Substitutions in a minibinder against a grass LRR domain

The starting design is a 90-residue minibinder that lays its sixth strand alongside a strand of its target, a disease resistance R13L4/SHOC-2-like LRR domain-containing protein from the grasses (Poaceae). All interfaces here are computer models, and the effects on binding are predicted from them, not measured.

Target sequence: MATMVNLFSLSIRIKQVTQEILHTHGNLHSLLDLELKSEAADDAVEMLIVCSSRFKSLKIFRLYGPIMGLIFEAGAMPQLEQLSIEIRACQGQSGLAENSDLGIHHLTSLRDLNIWINCGGAQMEEVEMLEAAITNAINLLPNKPKPQFYRENQDNMVTNEAHV

Starting design: PKRFRFRNSDGYEATVRIISVDEEKNKTKFKVEFSNGEEADVELEQLSETTWTATVDFPDGSEYTLTLRADGPISPLEVLFLIFLILPPQ

Here is the predicted structure of the unmutated complex.
Amino acid sequence: MATMVNLFSLSIRIKQVTQEILHTHGNLHSLLDLELKSEAADDAVEMLIVCSSRFKSLKIFRLYGPIMGLIFEAGAMPQLEQLSIEIRACQGQSGLAENSDLGIHHLTSLRDLNIWINCGGAQMEEVEMLEAAITNAINLLPNKPKPQFYRENQDNMVTNEAHV
Amino acid sequence: PKRFRFRNSDGYEATVRIISVDEEKNKTKFKVEFSNGEEADVELEQLSETTWTATVDFPDGSEYTLTLRADGPISPLEVLFLIFLILPPQ
């Protein structure tokens, strides 16, 4: 039986978003819309890399739930217009300055950006530095997307000053 | 029970059995048995001619919930094929 139908939208809820799942989905050449929802426990999170030449047709990418971090390589998601992600402020800046903007400056088709920032365990300076890095990356993009930042879990932030 | 043969990327054949049908909710439960001895329980819900939701349960406790949209009408067997093409190898 010849397959005449192309999958253009996929939403998947899984226990853990892994690099293997990301690799498998990156070969769905007709896919326009991808939503990944992770149900992982905090200690099961993974650093994810969107490799060059993957997700060639993808227009919308949503990634929610705990991940250690996310990096877009040059040439990743060349058609991506809308990005919605949840990231952690306290671990997304682990001494890698070139990764401070997540590689968002590589997303040349980007028009809309929504970022949920999990502030738990982070200092306000770390949150502000992350937002600034992403804002600076957006200024390099041809479409000048307007970022929307949503801070979450602020009750669990740490301060720069000791509290007695 | 209906026996269907399809090969996924790993070359396995599968038998698909209908376990139950809930016409009010447009849901059908399947048992999928692969030639390598693996199996999965699948519940499909058809939302439209082109949109389906699925829950897939494997014996190791892995569970996947998917929503799939295609560019044209798809049948339940095509949905099952796509699901097992998309999910990681067990």

Backbone hydrogen bonds join binder T65 to target R13, binder T67 to target S11, and binder R69 to target F8 and S9. In the following loop, binder D71 bonds to target N6. The intervening side chains make nonpolar contacts: binder Y64 with target I14, binder L66 with target I12, binder L68 with target L7 and L10, and binder A70 with target V5. Beyond the strand, binder I74 also meets target V5, I86 in the binder's helix rests against target L10, H25 and L28, and binder P88 lies against target E20 and I21.

Each variant is made from the best design so far, called the working design, and compared with it. Substitutions always refer to the binder.

1. T65E scores above the starting design. The threonine in strand 6 holds target R13 only through the backbone. Glutamate keeps that hydrogen bond, lies against the arginine and forms a salt bridge with it, so added reach and a complementary charge are the likely source of the gain. This variant becomes the working design.

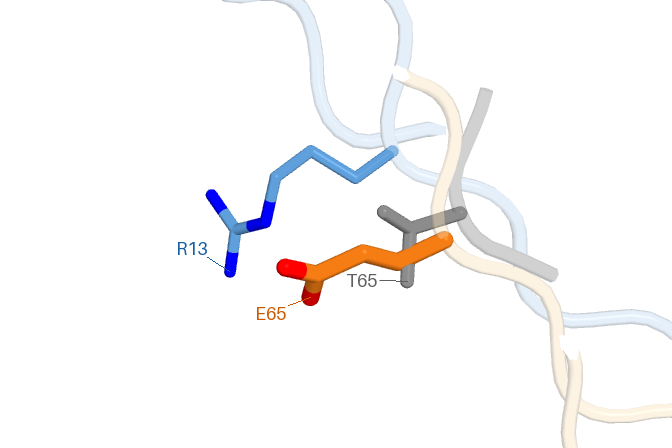
T65E beside target R13, with the old side chain in gray, the new one in orange and the target in blue. Each close-up shows one of several predicted models, with close polar atoms joined by dashes; only those that persist from model to model count as bonds in the text.

2. With E65H, predicted affinity decreases. Histidine preserves both the backbone bond and the packing with target R13, but the salt bridge disappears. Histidine is mostly uncharged at neutral pH, which suggests that the glutamate's charge adds something that contact alone does not. E65 stays.

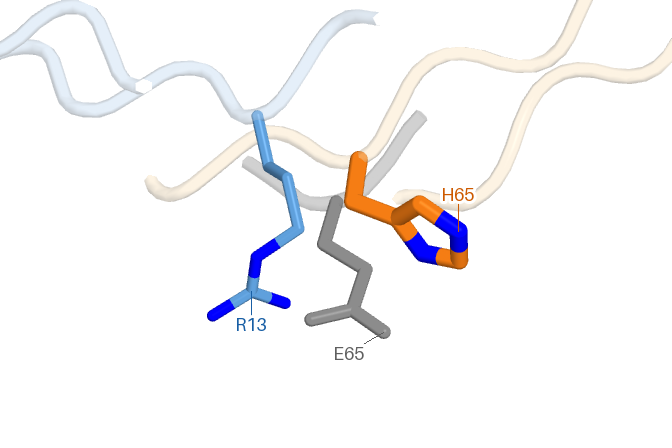
E65H beside target R13.

3. L68H/F81L is strongly disfavored by the calculation. In the working design, L68 in strand 6 sits against target L7 and L10, while F81 in the helix only grazes target T3. The variant cannot be placed reliably on the target, so its contacts are unknown. A polar ring among leucines is a plausible cause, although the effects of the two substitutions cannot be separated. Neither is kept.

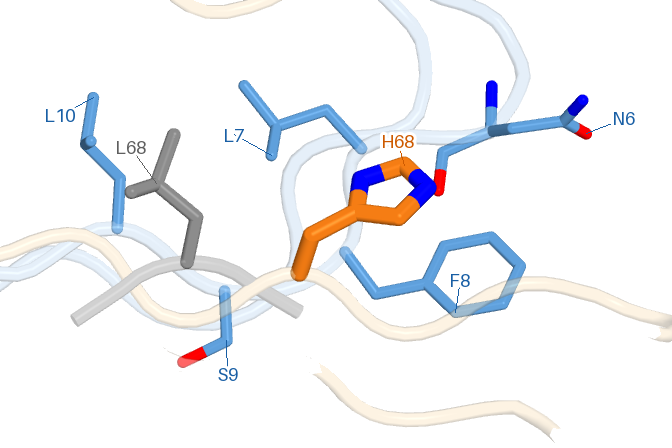
L68H with the target stretch from N6 to L10.

4. R69K/A70G scores below the working design. Lysine reproduces the arginine's backbone bonds and packing with target F8 and S9, and glycine, like alanine, makes only light contact with target V5 through F8. Farther away, binder P88 loses touch with target I21. The local contacts do not explain the decline. Glycine may make the end of strand 6 more flexible, but it is not tested alone, and the pair is dropped.

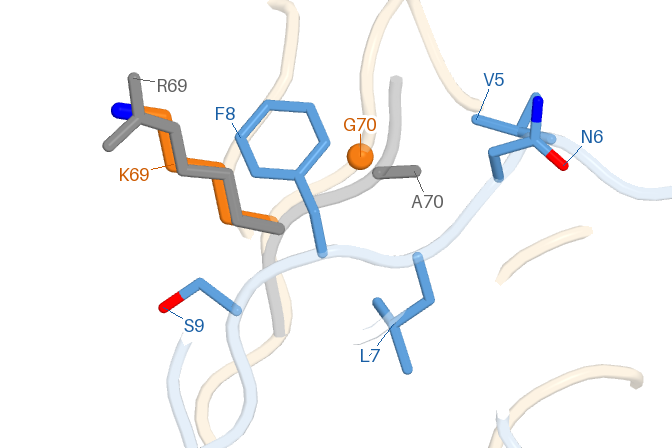
R69K/A70G with target residues V5 through S9.

5. S62D is predicted to boost binding. Serine at this position in strand 6 has no persistent contact with the target, whereas aspartate comes just within reach of target K15. Attraction between opposite charges could account for the gain, though so faint a contact is thin evidence. D62 joins E65 in the working design.

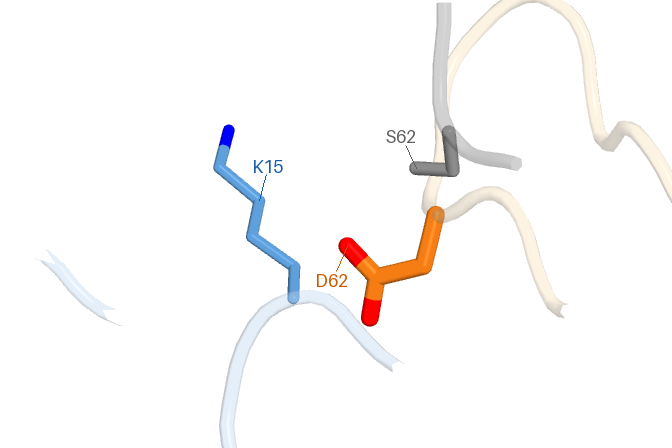
S62D near target K15.

6. Predicted affinity decreases sharply with L66I/L68E. Isoleucine at 66 still meets target I12, as the leucine does. Glutamate at 68 stays against target L7 but loses target L10, and binder P88 comes away from target I21. The likeliest cost is placing a carboxylate in a nonpolar patch, where it gives up water without gaining a partner, although the branched isoleucine may contribute too. Both leucines are retained.

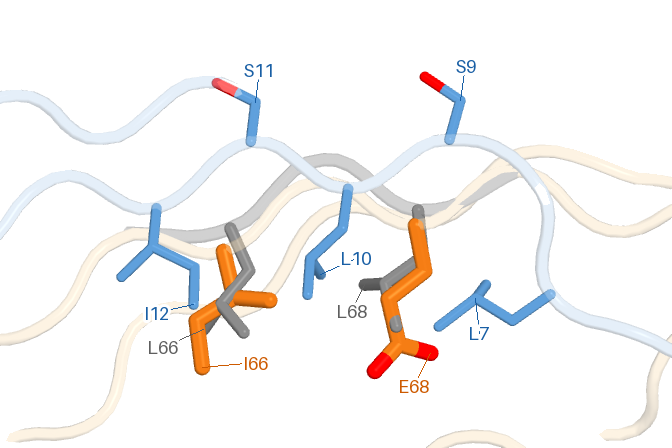
L66I/L68E with target L7, S9, L10, S11 and I12.

7. L66M scores about level with the working design. Methionine takes over the leucine's contact with target I12. This strand position appears to accept another nonpolar side chain of similar size, with no evident benefit from the extra flexibility. The working design keeps L66.

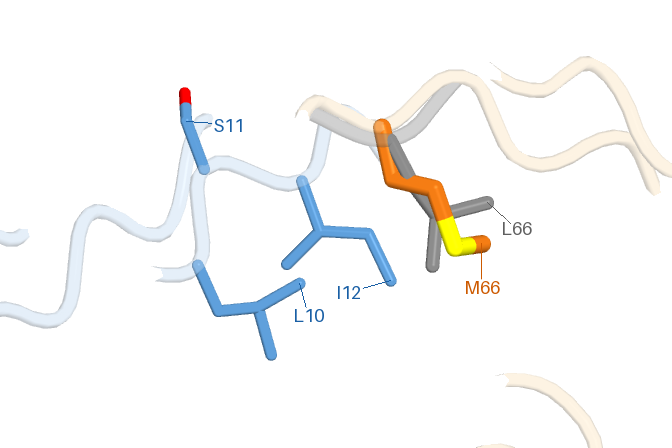
L66M with target L10, S11 and I12.

8. Y64E is predicted to diminish binding greatly. Like the tyrosine, glutamate contacts target I14, and it adds a hydrogen bond to the backbone of target K15. Binder D62 also gains a salt bridge to that lysine, while binder D71 loses contact with target F8. The new polar bonds look helpful, so the contacts alone do not explain the result. Probably they cannot make up for removing a broad aromatic surface from the target's isoleucine. Y64 is kept.

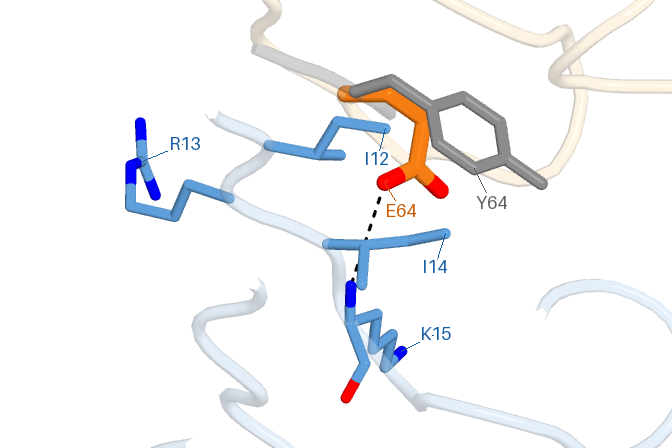
Y64E with target I12, R13, I14 and K15.

9. T67S leaves predicted affinity essentially unchanged. Either residue pairs with target S11 through the backbone, so the threonine's methyl group seems to matter little in the middle of strand 6. Binder P88 loses its contact with target E20 at no apparent cost. The substitution is not carried forward.

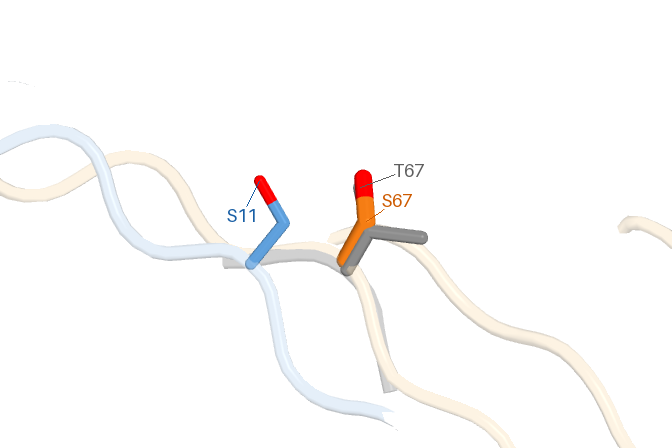
T67S opposite target S11.

10. L68K scores far below the working design. The leucine fits against target L7 and L10, and with lysine in its place the model finds no dependable bound arrangement. This single substitution shows that a change at 68 is enough to disrupt the predicted interface. Taken with the histidine and glutamate variants, it suggests that the site needs a nonpolar side chain and tolerates neither sign of charge. L68 remains.

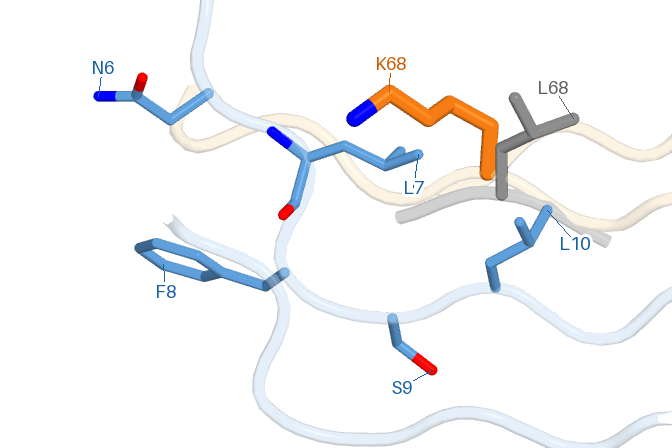
L68K, overlaid on the pose of the earlier design, with target N6 through L10.

11. The calculation disfavors L87N. In the loop after the helix, leucine only brushes target I12, and asparagine brushes target I12, I21 and H25. The surroundings also shift: binder L82 gains contact with target L7 and the backbone of binder I86 bonds to target T24, but binder P88 leaves target E20 and I21, and binder D71 leaves target F8. A polar amide may be a poor neighbor for the two target isoleucines, or may alter how the loop sits. The leucine stays.

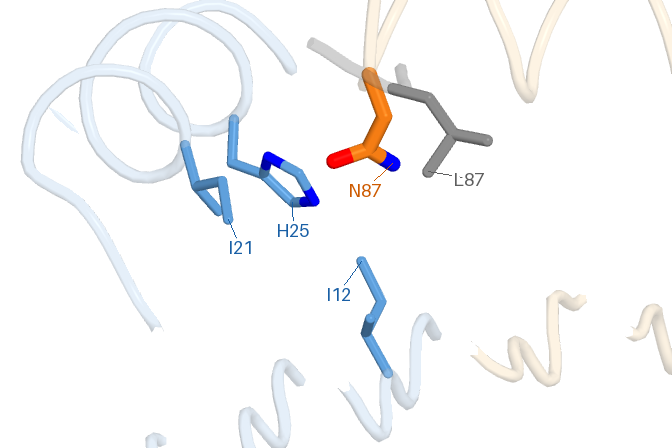
L87N with target I12, I21 and H25.

12. P89Y is predicted to diminish binding. Proline, near the binder's C terminus, rests against target E20, whereas the larger tyrosine finds no lasting contact. The proline's rigid ring may help hold this tail against the target's helix. The working design is unchanged.

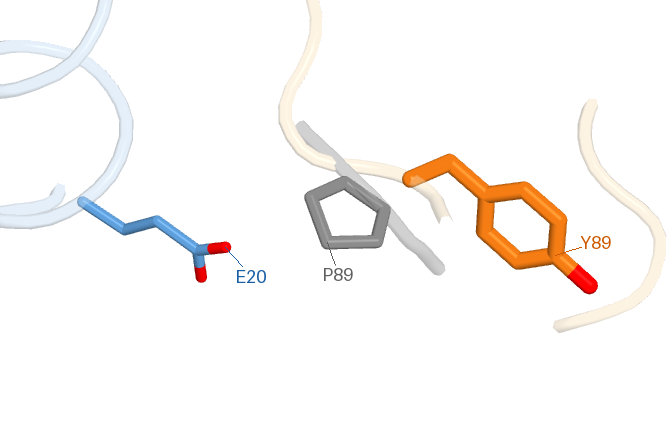
P89Y near target E20.

13. Predicted affinity increases with Y64W/D71R. Where tyrosine meets target I14, tryptophan spreads across target I12, I14 and I21. In the loop, arginine keeps the backbone pairing with target N6 and the contact with target F8. It gives up the aspartate's other bonds to N6 and its packing against target V5 and N6, but reaches the backbone of target S30 with a new hydrogen bond. Binder P88 loses target E20 and I21. Wider nonpolar coverage at 64 and longer reach at 71 are both plausible benefits, and neither can be credited alone. Both enter the working design.

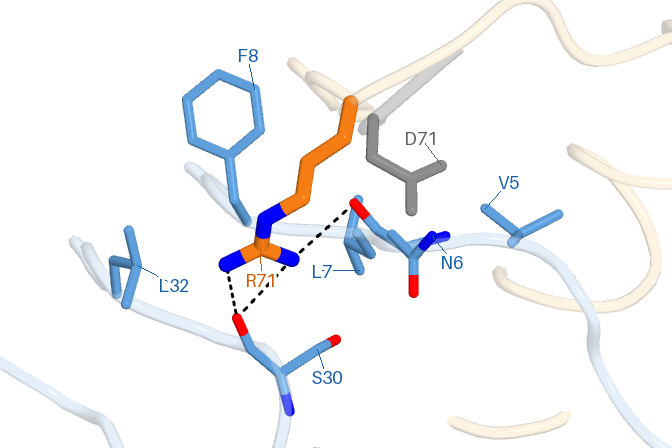
D71R with target V5 through F8, S30 and L32.

14. L66D is heavily disfavored by the calculation. Leucine lies against target I12, but the aspartate variant yields no trustworthy model of the complex. Since methionine is tolerated here, the problem is probably a short, charged side chain at a hydrophobic site, perhaps compounded by aspartate's low propensity for strands. L66 is retained.

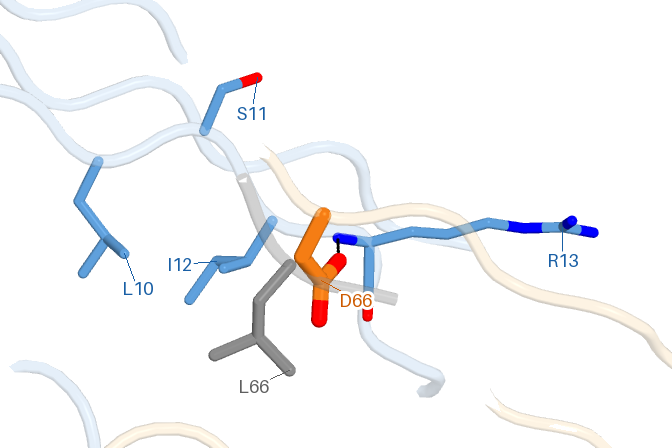
L66D with target L10 through R13.

15. E65D/T67E scores below the working design. The backbone bonds to target R13 and S11 survive, but aspartate no longer lies against the arginine, and glutamate at 67 adds no contact. Elsewhere, binder F81 loses target M1, and binder I86 loses target L10 while gaining a backbone hydrogen bond to target T24. The acid at 65 may now be too short for its partner, although the added charge at 67 could share the responsibility. Neither substitution is adopted.

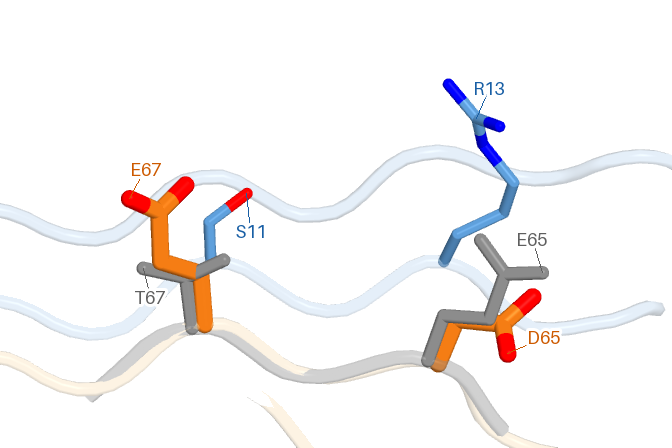
E65D/T67E opposite target R13 and S11.

16. G72F is favored by the calculation. Glycine, in the loop after strand 6, makes no sustained contact with the target. Phenylalanine rests against target N6 and hydrogen bonds to it through its own backbone. Binder R71 gains a further backbone bond to the same asparagine, binder L82 meets target L7, and binder P88 returns to target E20. The ring supplies contact surface, and replacing glycine may also steady the loop. F72 is carried forward.

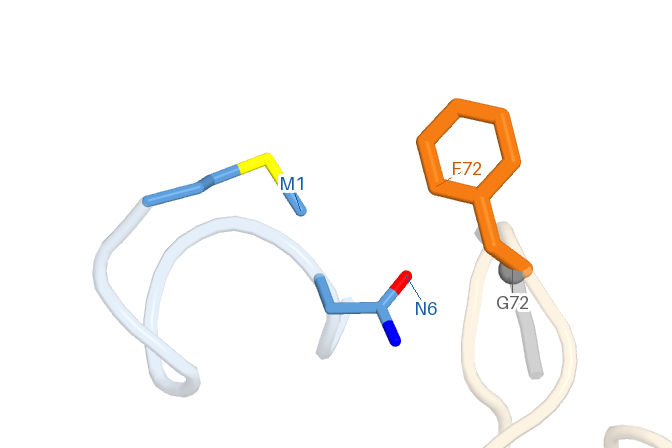
G72F with target M1 and N6.

17. R69K makes no appreciable difference to predicted binding. Lysine matches the arginine's backbone bonds and packing with target F8 and S9, so the guanidinium group appears dispensable. This points toward A70G as the cost in variant 4, with the caution that the rest of the binder has changed since then. R69 stays.

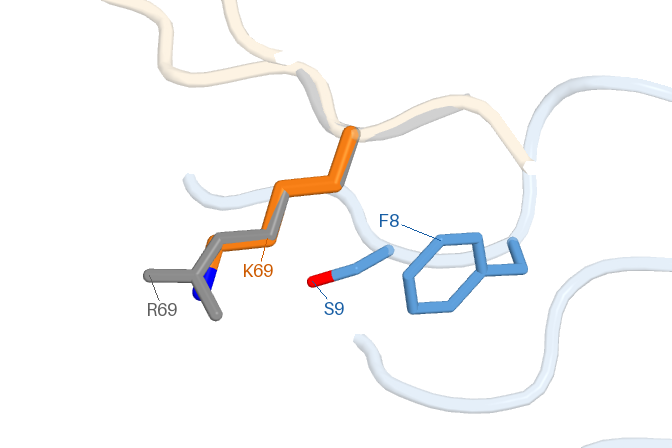
R69K with target F8 and S9.

The best design overall is variant 16, which carries S62D/Y64W/T65E/D71R/G72F. It scores far above the starting design, and its interface is predicted with confidence.

Final design: PKRFRFRNSDGYEATVRIISVDEEKNKTKFKVEFSNGEEADVELEQLSETTWTATVDFPDGDEWELTLRARFPISPLEVLFLIFLILPPQ

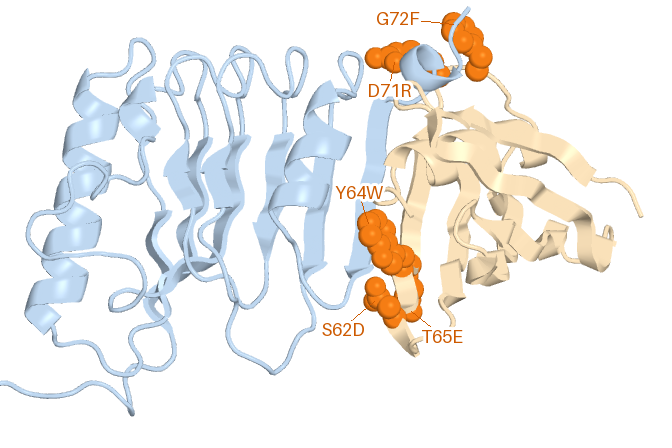
The final complex, with the target in pale blue, the binder in pale orange and the side chains that differ from the start as orange spheres.

For this target, the predictions favor a binder that pairs its backbone with the stretch from target N6 to R13, here through binder positions 65, 67, 69 and 71, and covers the adjoining hydrophobic surface with nonpolar side chains. They favor leucine at binder 68 against target L7 and L10, leucine or methionine at binder 66 against target I12, and a large aromatic at binder 64 against target I14. Tryptophan there also reaches target I12 and I21, though its predicted benefit is seen only together with arginine at binder 71. The binder's helix extends the cover, with L82, L85 and I86 collectively meeting target M4, L7, L10 and H25.

Around this core, the calculation prefers acids near the target's basic residues: glutamate at binder 65 for target R13, and aspartate at binder 62 near target K15. In the binder's loops it favors phenylalanine over glycine at 72, leucine over asparagine at 87, and proline over tyrosine at 89. Conservative changes are tolerated at binder 67 (threonine or serine) and 69 (arginine or lysine). Above all, the predictions argue against charged or strongly polar replacements at binder 64, 66 and 68. Every variant with one scores far below its working design, even when new hydrogen bonds or salt bridges appear.